# Shaping a minibinder against a CheW-like domain

Target, a CheW-like domain-containing protein from Thiotrichales (possibly one domain of the full protein): MLFVIFHVGDDRYVVDAKKVIEVVPLVKLSNFPNTANYVAGLCNYRATPVPVIDICCLLDGVMSRAVMSTRILLVKYTDYSDHEHHLGLIVEHATETISLEIECFHRSVQQSSENNYVSNMMTDERGIIQWVDVDRLLSQHDCDVLYGSPTEPEV

Starting design, a minibinder of 69 residues: GDELKERIIEAVKRYIKEELPQFPRISPIEVEPDEDDPDYYKARVTLYAKPGDDPDDEILRMSFLFEKQ

Predicted starting complex, target first:
């Protein structure tokens, strides 16, 4: 299974490459006011505004560095209501991919109920690798702020 | 007259060879003026993790920006 690797400090994380639409350069973002502090702004992707979050800020509370190896992963994000969105993830050192067998991952030893998006991990000779579930990155509240509340069915 | 575009293609090929060697095959690298910033070229490429006819072929799409010099 193909994964895209990114870094937060010295820690390695992976996302499923099938969730990744495109790896794009870190472009200048438009401001997105009244959002959580890990929301970096809006980018234009094929003439469509896409919300962008900073993964380093989300995971560690520390903003990503604006360097050449820092990129935006444009991903397919499916919320808890099965609505599909485009989401940008600012990630550091997104210059690596790896093919891993799913069987290499084990349940996380961390038992925090608030961090569902990192529930599986593995270890290699370089240390721990944590699998990020893209569809769990945003709370329903933050999803509603970024994309608007779901439309109620009309009767 | 496309000496800059050829240098861009070579830079992208070098990057992929050095940073993403697990991809045995890539698409032709497309270099076009960036629609959002006229001072840049955008290079696009698709990387293929597997050869052949597997309908679940693992791919990765990448783009790069290069300043017009």
């Amino acid at each position: 299974m193909l994964f895209v690797i990114f870094h937060v400090g010295d820690d390695r994380y992976v996302v499923d490459a099938k969730k990744v639409i495109e790896v794009v350069p870190l472009v200048k973002l438009s401001n997105f006011p009244n959002t959580a502090n890990y929301v970096a702004g809006l980018c234009n992707y094929r003439a469509t505004p896409v919300p962008v979050i900073d993964i380093c800020c989300l995971l560690d509370g520390v903003m990503s560095r604006a360097v050449m190896s820092t990129r935006i992963l444009l991903v397919k994000y499916t919320d808890y209501s099965d609505h599909e969105h485009h989401l940008g993830l600012i990630v550091e050192h997104a210059t690596e991919t790896i093919s891993l067998e799913i069987e290499c991952f084990h349940r996380s030893v961390q038992q925090s109920s608030e961090n569902n998006y990192v529930s599986n991990m593995m270890t290699d000779e370089r240390g721990i690798i944590q699998w990020v579930d893209v569809d769990r990155l945003l709370s329903q509240h933050d999803c509603d702020v970024l994309y608007g509340s779901p439309t109620e069915p009309e009767v | 007259g496309d000496e800059l575009k050829e240098r861009i293609i070579e830079a992208v090929k070098r990057y992929i060879k050095e940073e993403l060697p697990q991809f045995p095959r890539i698409s032709p690298i497309e270099v076009e003026p960036d629609e959002d910033d006229p001072d840049y070229y955008k290079a696009r490429v698709t990387l293929y993790a597997k050869p052949g006819d597997d309908p679940d072929d693992e791919i990765l799409r990448m783009s790069f920006l290069f300043e017009k010099q």

The site centred on the target strand running from I21 to V24, against which the binder laid its fourth strand. Around it were target L2, the stretch from T95 to T97, P25, R71 and the segment from N44 to A47. All structures and outcomes here were computed, not measured, with each effect on binding judged from a structure prediction model's assessment of the interface.

Each candidate carried one replacement and was compared with the baseline, the best design up to that point.

## The paired strand and neighbouring loops

The first candidate carried S63D. In the binder's fourth strand, S63 hydrogen-bonded to target E22, paired backbone to backbone with target V23 and made a backbone hydrogen bond to target R71. The modelled interface deteriorated sharply. The variant could not be placed reliably, so its contacts were unknown. Aspartate probably fitted poorly because it is larger than serine, lacks the hydroxyl donor and would bring negative charge close to E22.

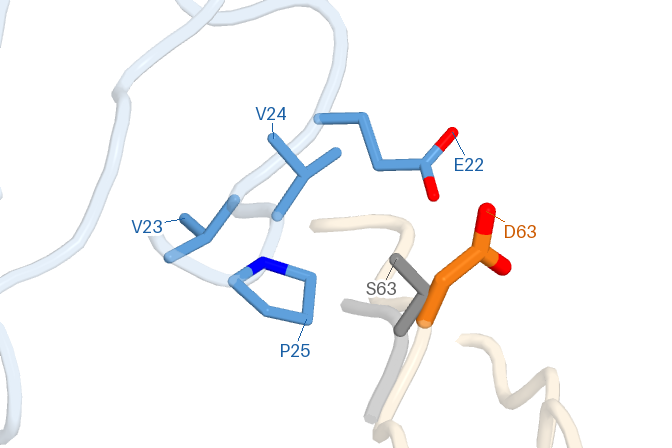
S63D laid onto the baseline pose near target E22, V23, V24 and P25, with the old side chain gray, the new one orange and target residues blue. The close-ups each come from a single predicted structure, whose polar contacts are dashed; the discussion ignores those that don't recur across predictions.

A49L altered a binder loop residue that only grazed target L2. The prediction was essentially unchanged. Leucine brushed target L2 and S99 without settling against either, so the extra hydrophobic bulk apparently found little to bury.

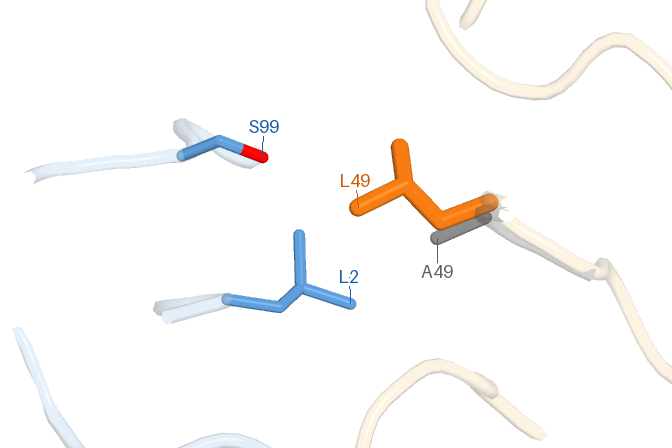
A49L beside target L2 and S99.

In another binder loop, Q22 lay against target T97 and hydrogen-bonded to it, including to its backbone. With Q22H, the candidate came out level with the baseline. Histidine gave up those bonds and kept only a faint contact with T97, which suggested that they were dispensable in this setting.

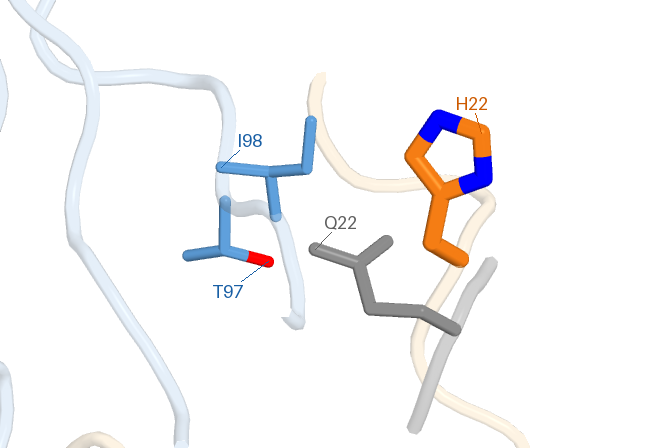
Q22H with target T97 and I98.

S63Q put a neutral amide in place of the binder serine that bonded to target E22, V23 and R71. This candidate fell far behind in the prediction, and no dependable pose emerged. Since glutamine is uncharged, repulsion could not be the whole problem at this position. A longer side chain may have disturbed the close approach of the strands.

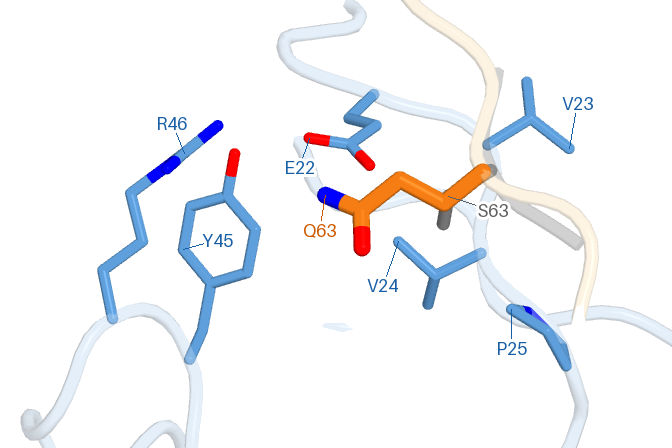
S63Q overlaid on the baseline pose, with target E22 to P25, Y45 and R46.

Binder L20, a loop residue resting on target T95 and E96, was changed in L20R. The result was a large deterioration of the modelled interface, with the binder's position left uncertain. Although E96 might seem a natural partner for arginine, the likelier reading was that this spot favored nonpolar packing and could not accommodate a bulky charged group.

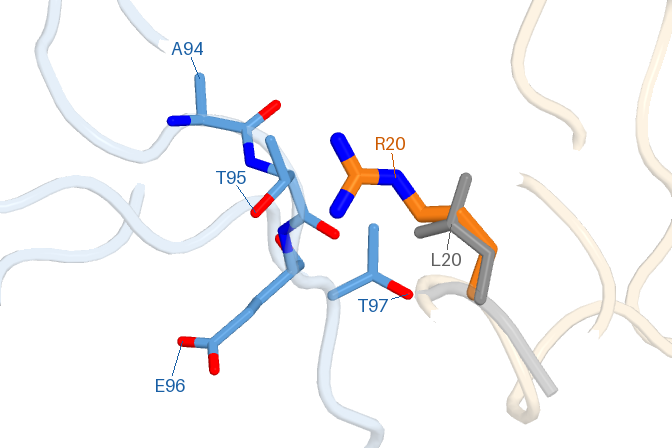
L20R superimposed on the baseline pose, next to target A94, T95, E96 and T97.

## Along the binder's fourth strand

L60I changed the branching of a binder strand residue that packed against target V23. The modelled interface held steady. Isoleucine leaned on target L2, V4 and T97 instead, while binder F23 lost its contact with L2. The hydrophobic packing seemed to have been redistributed without net gain.

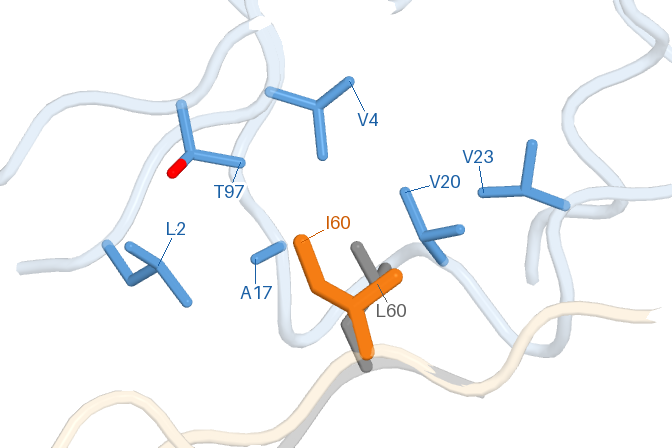
L60I among target L2, V4, A17, V20, V23 and T97.

Just before that strand, binder E58 lay against target L2 and hydrogen-bonded to its backbone. E58D left the candidate neither ahead nor behind in the prediction. The shorter aspartate still touched L2 but exchanged the hydrogen bond for a salt bridge with target K18, plausibly an even trade.

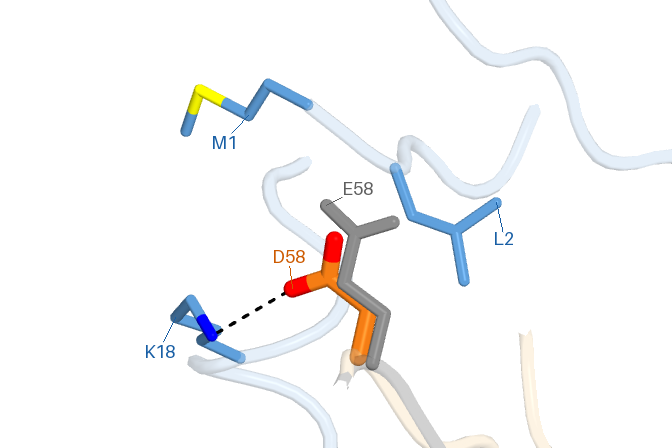
E58D near target M1, L2 and K18.

R61Q replaced a binder strand residue that packed on target E22 and shared backbone hydrogen bonding with target V23. The candidate came out far behind, and the prediction offered no trustworthy pose. Glutamine can make the same backbone bonds, so the loss pointed to the side chain. Arginine's length and positive charge probably suited the acidic E22.

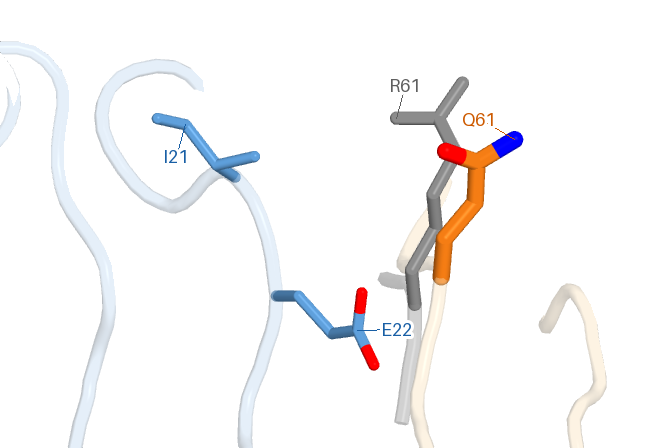
R61Q laid over the baseline pose, beside target I21 and E22.

Farther along the strand, binder L65 rested on target P25. The replacement L65R made no appreciable difference to the prediction. Arginine kept that contact and reached target V27, while binder F23 again lost touch with target L2. The nonpolar stem of arginine could presumably stand in for leucine here, with its charge facing solvent.

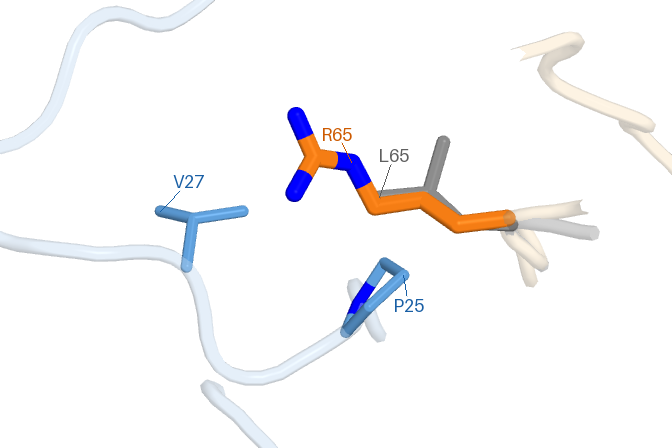
L65R with target P25 and V27.

S63W introduced a large aromatic ring where the binder's serine bonded to target E22, V23 and R71. The modelled interface deteriorated, though less severely than with aspartate or glutamine. Again the pose was unreliable. The result fitted a preference for a small hydroxyl side chain, but the penalty evidently did not scale with size.

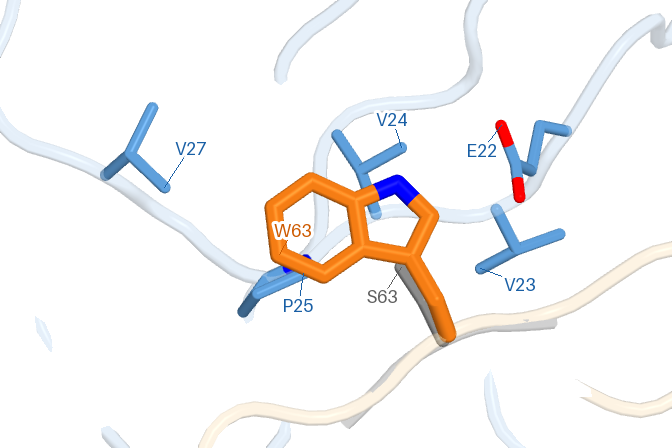
S63W alongside target E22, V23, V24, P25 and V27.

## The T95 patch and the strand edge

L20M exchanged the binder leucine on target T95 and E96 for an unbranched, flexible side chain. This candidate came out ahead in the prediction and became the baseline. Methionine packed on T95 alone, and elsewhere binder M62 gained contact with target R71. Unlike arginine, methionine preserved the position's nonpolar character, and its flexibility may have let the binder seat itself better.

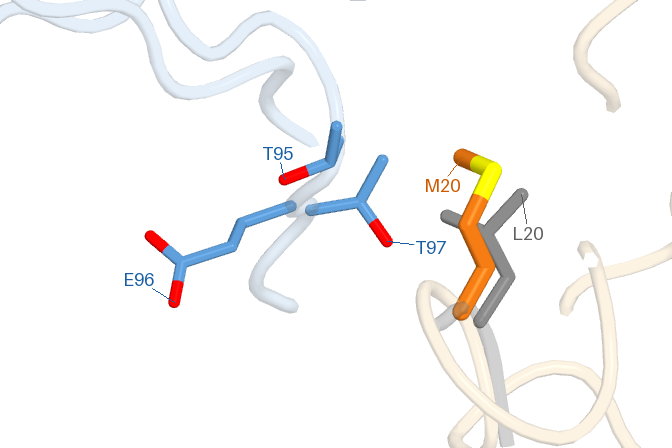
L20M next to target T95, E96 and T97.

On the baseline containing M20, S63N placed a short amide at the binder position that paired with target V23 and bonded to target E22. The modelled interface deteriorated greatly, leaving no credible pose to inspect. Even a modestly larger, neutral, polar residue did not substitute for serine. All the replacements tried here added bulk and removed the hydroxyl, so either feature could have been responsible.

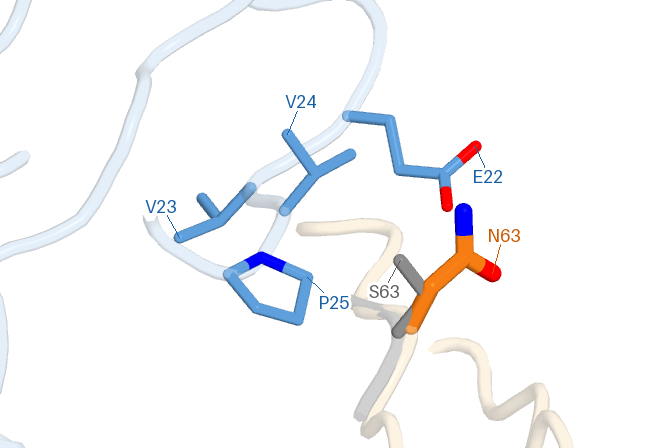
S63N placed on the baseline pose, with target E22, V23, V24 and P25.

In the binder's first helix, Y15 made only glancing contact with target R71 and T95. Y15F removed its hydroxyl. The modelled interface improved, and the replacement was carried forward with L20M. Phenylalanine now packed against T95, probably because a ring without a polar tip could approach the threonine's methyl group at a lower cost in shed water.

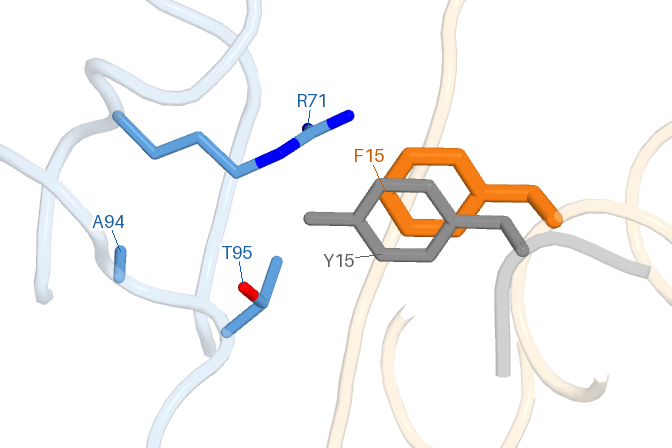
Y15F with target R71, A94 and T95.

## The rim of the site

D36Q lengthened and neutralized a binder loop residue that lay against target N44. The candidate finished behind the baseline in the prediction. Glutamine formed a hydrogen bond to the N44 backbone, but binder Q22 lost the bond it had by then made to the backbone of target T95, and binder A49 lost its packing on target L2. The local gain may have shifted the binder at the expense of distant contacts.

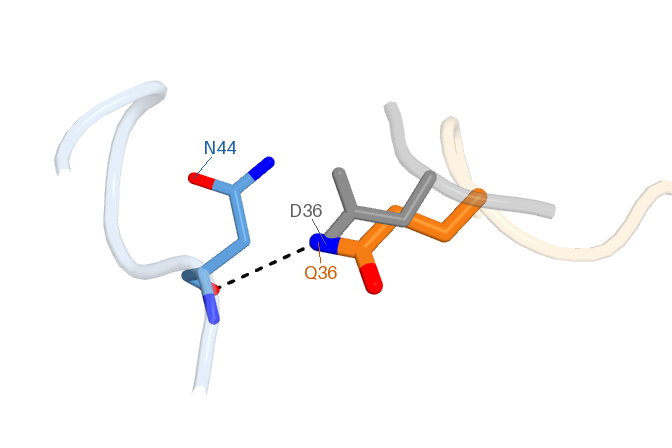
D36Q beside target N44.

Q22R replaced the binder glutamine that, in this baseline, hydrogen-bonded to target T97 and the backbone of target T95. A steep deterioration of the modelled interface followed. Arginine held no stable contact with the target. Histidine had given up hydrogen bonds without penalty on the starting design, so lost bonds alone were an incomplete explanation. Arginine's length or charge probably suited this patch poorly, as at binder position 20.

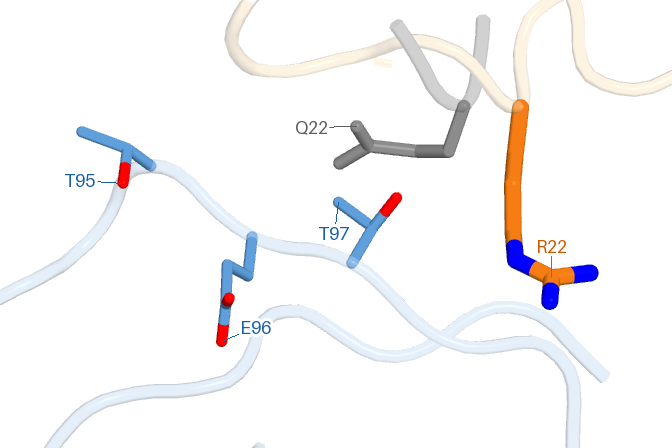
Q22R near target T95, E96 and T97.

Binder K42, in the third strand, had no persistent contact with the target. K42R kept its charge while broadening the tip. The candidate came out ahead in the prediction and became the baseline. Arginine lightly touched target E22, V24 and P25. Binder D36 gained a hydrogen bond to the backbone of target A47, while binder S63 lost its backbone bond to target R71. Attraction to E22 may have helped, but such light contacts did not clearly account for the gain.

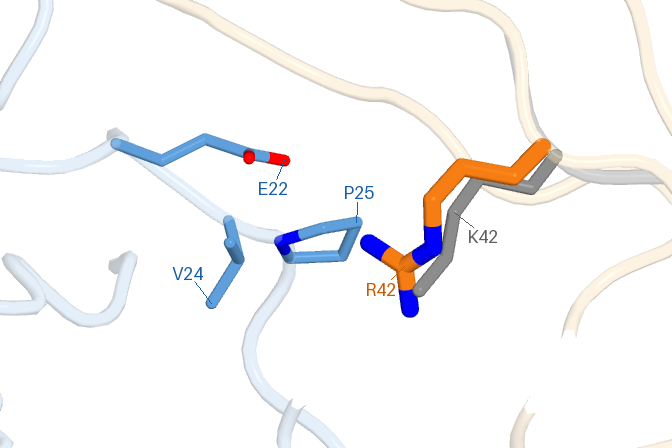
K42R with target E22, V24 and P25.

## The complete interface

The best design overall combined Y15F/L20M/K42R. It came out far ahead of the starting design in the prediction, and its interface was modelled with confidence.

Final sequence: GDELKERIIEAVKRFIKEEMPQFPRISPIEVEPDEDDPDYYRARVTLYAKPGDDPDDEILRMSFLFEKQ

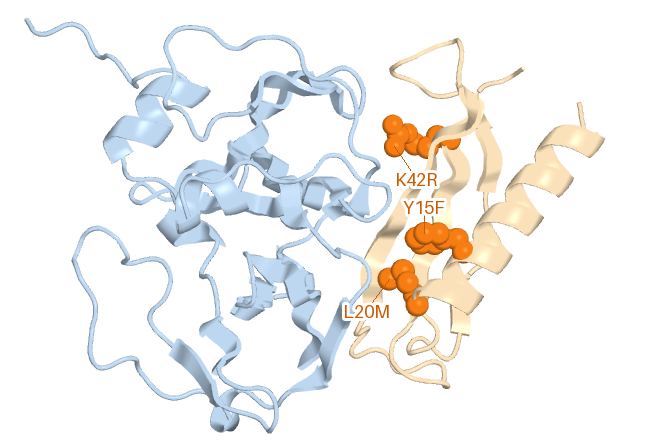
The whole final complex, with the target pale blue, the binder pale orange and the side chains changed by Y15F/L20M/K42R as orange spheres.

The predictions favored a binder strand paired with target V23 through the backbones of R61 and S63, with long, basic R61 and small, hydroxyl-bearing S63 both addressing target E22. Binder R44 added a salt bridge to E22 in the final model, and arginine was preferred to lysine at nearby binder position 42. Hydrophobic binder residues F23, L60 and M62 covered the surface formed by target L2, V4, V20 and V23.

At target T95, the predictions favored uncharged, nonpolar packing from binder F15 and M20, with neutral Q22 hydrogen-bonding alongside. Short, acidic binder D36 was preferred to glutamine against the target's N44 to A47 segment. Binder positions 49, 58, 60 and 65 each tolerated the one alternative tried. The changes to avoid, by these predictions, were larger side chains at binder position 63, glutamine at 36 or 61, and arginine at 20 or 22.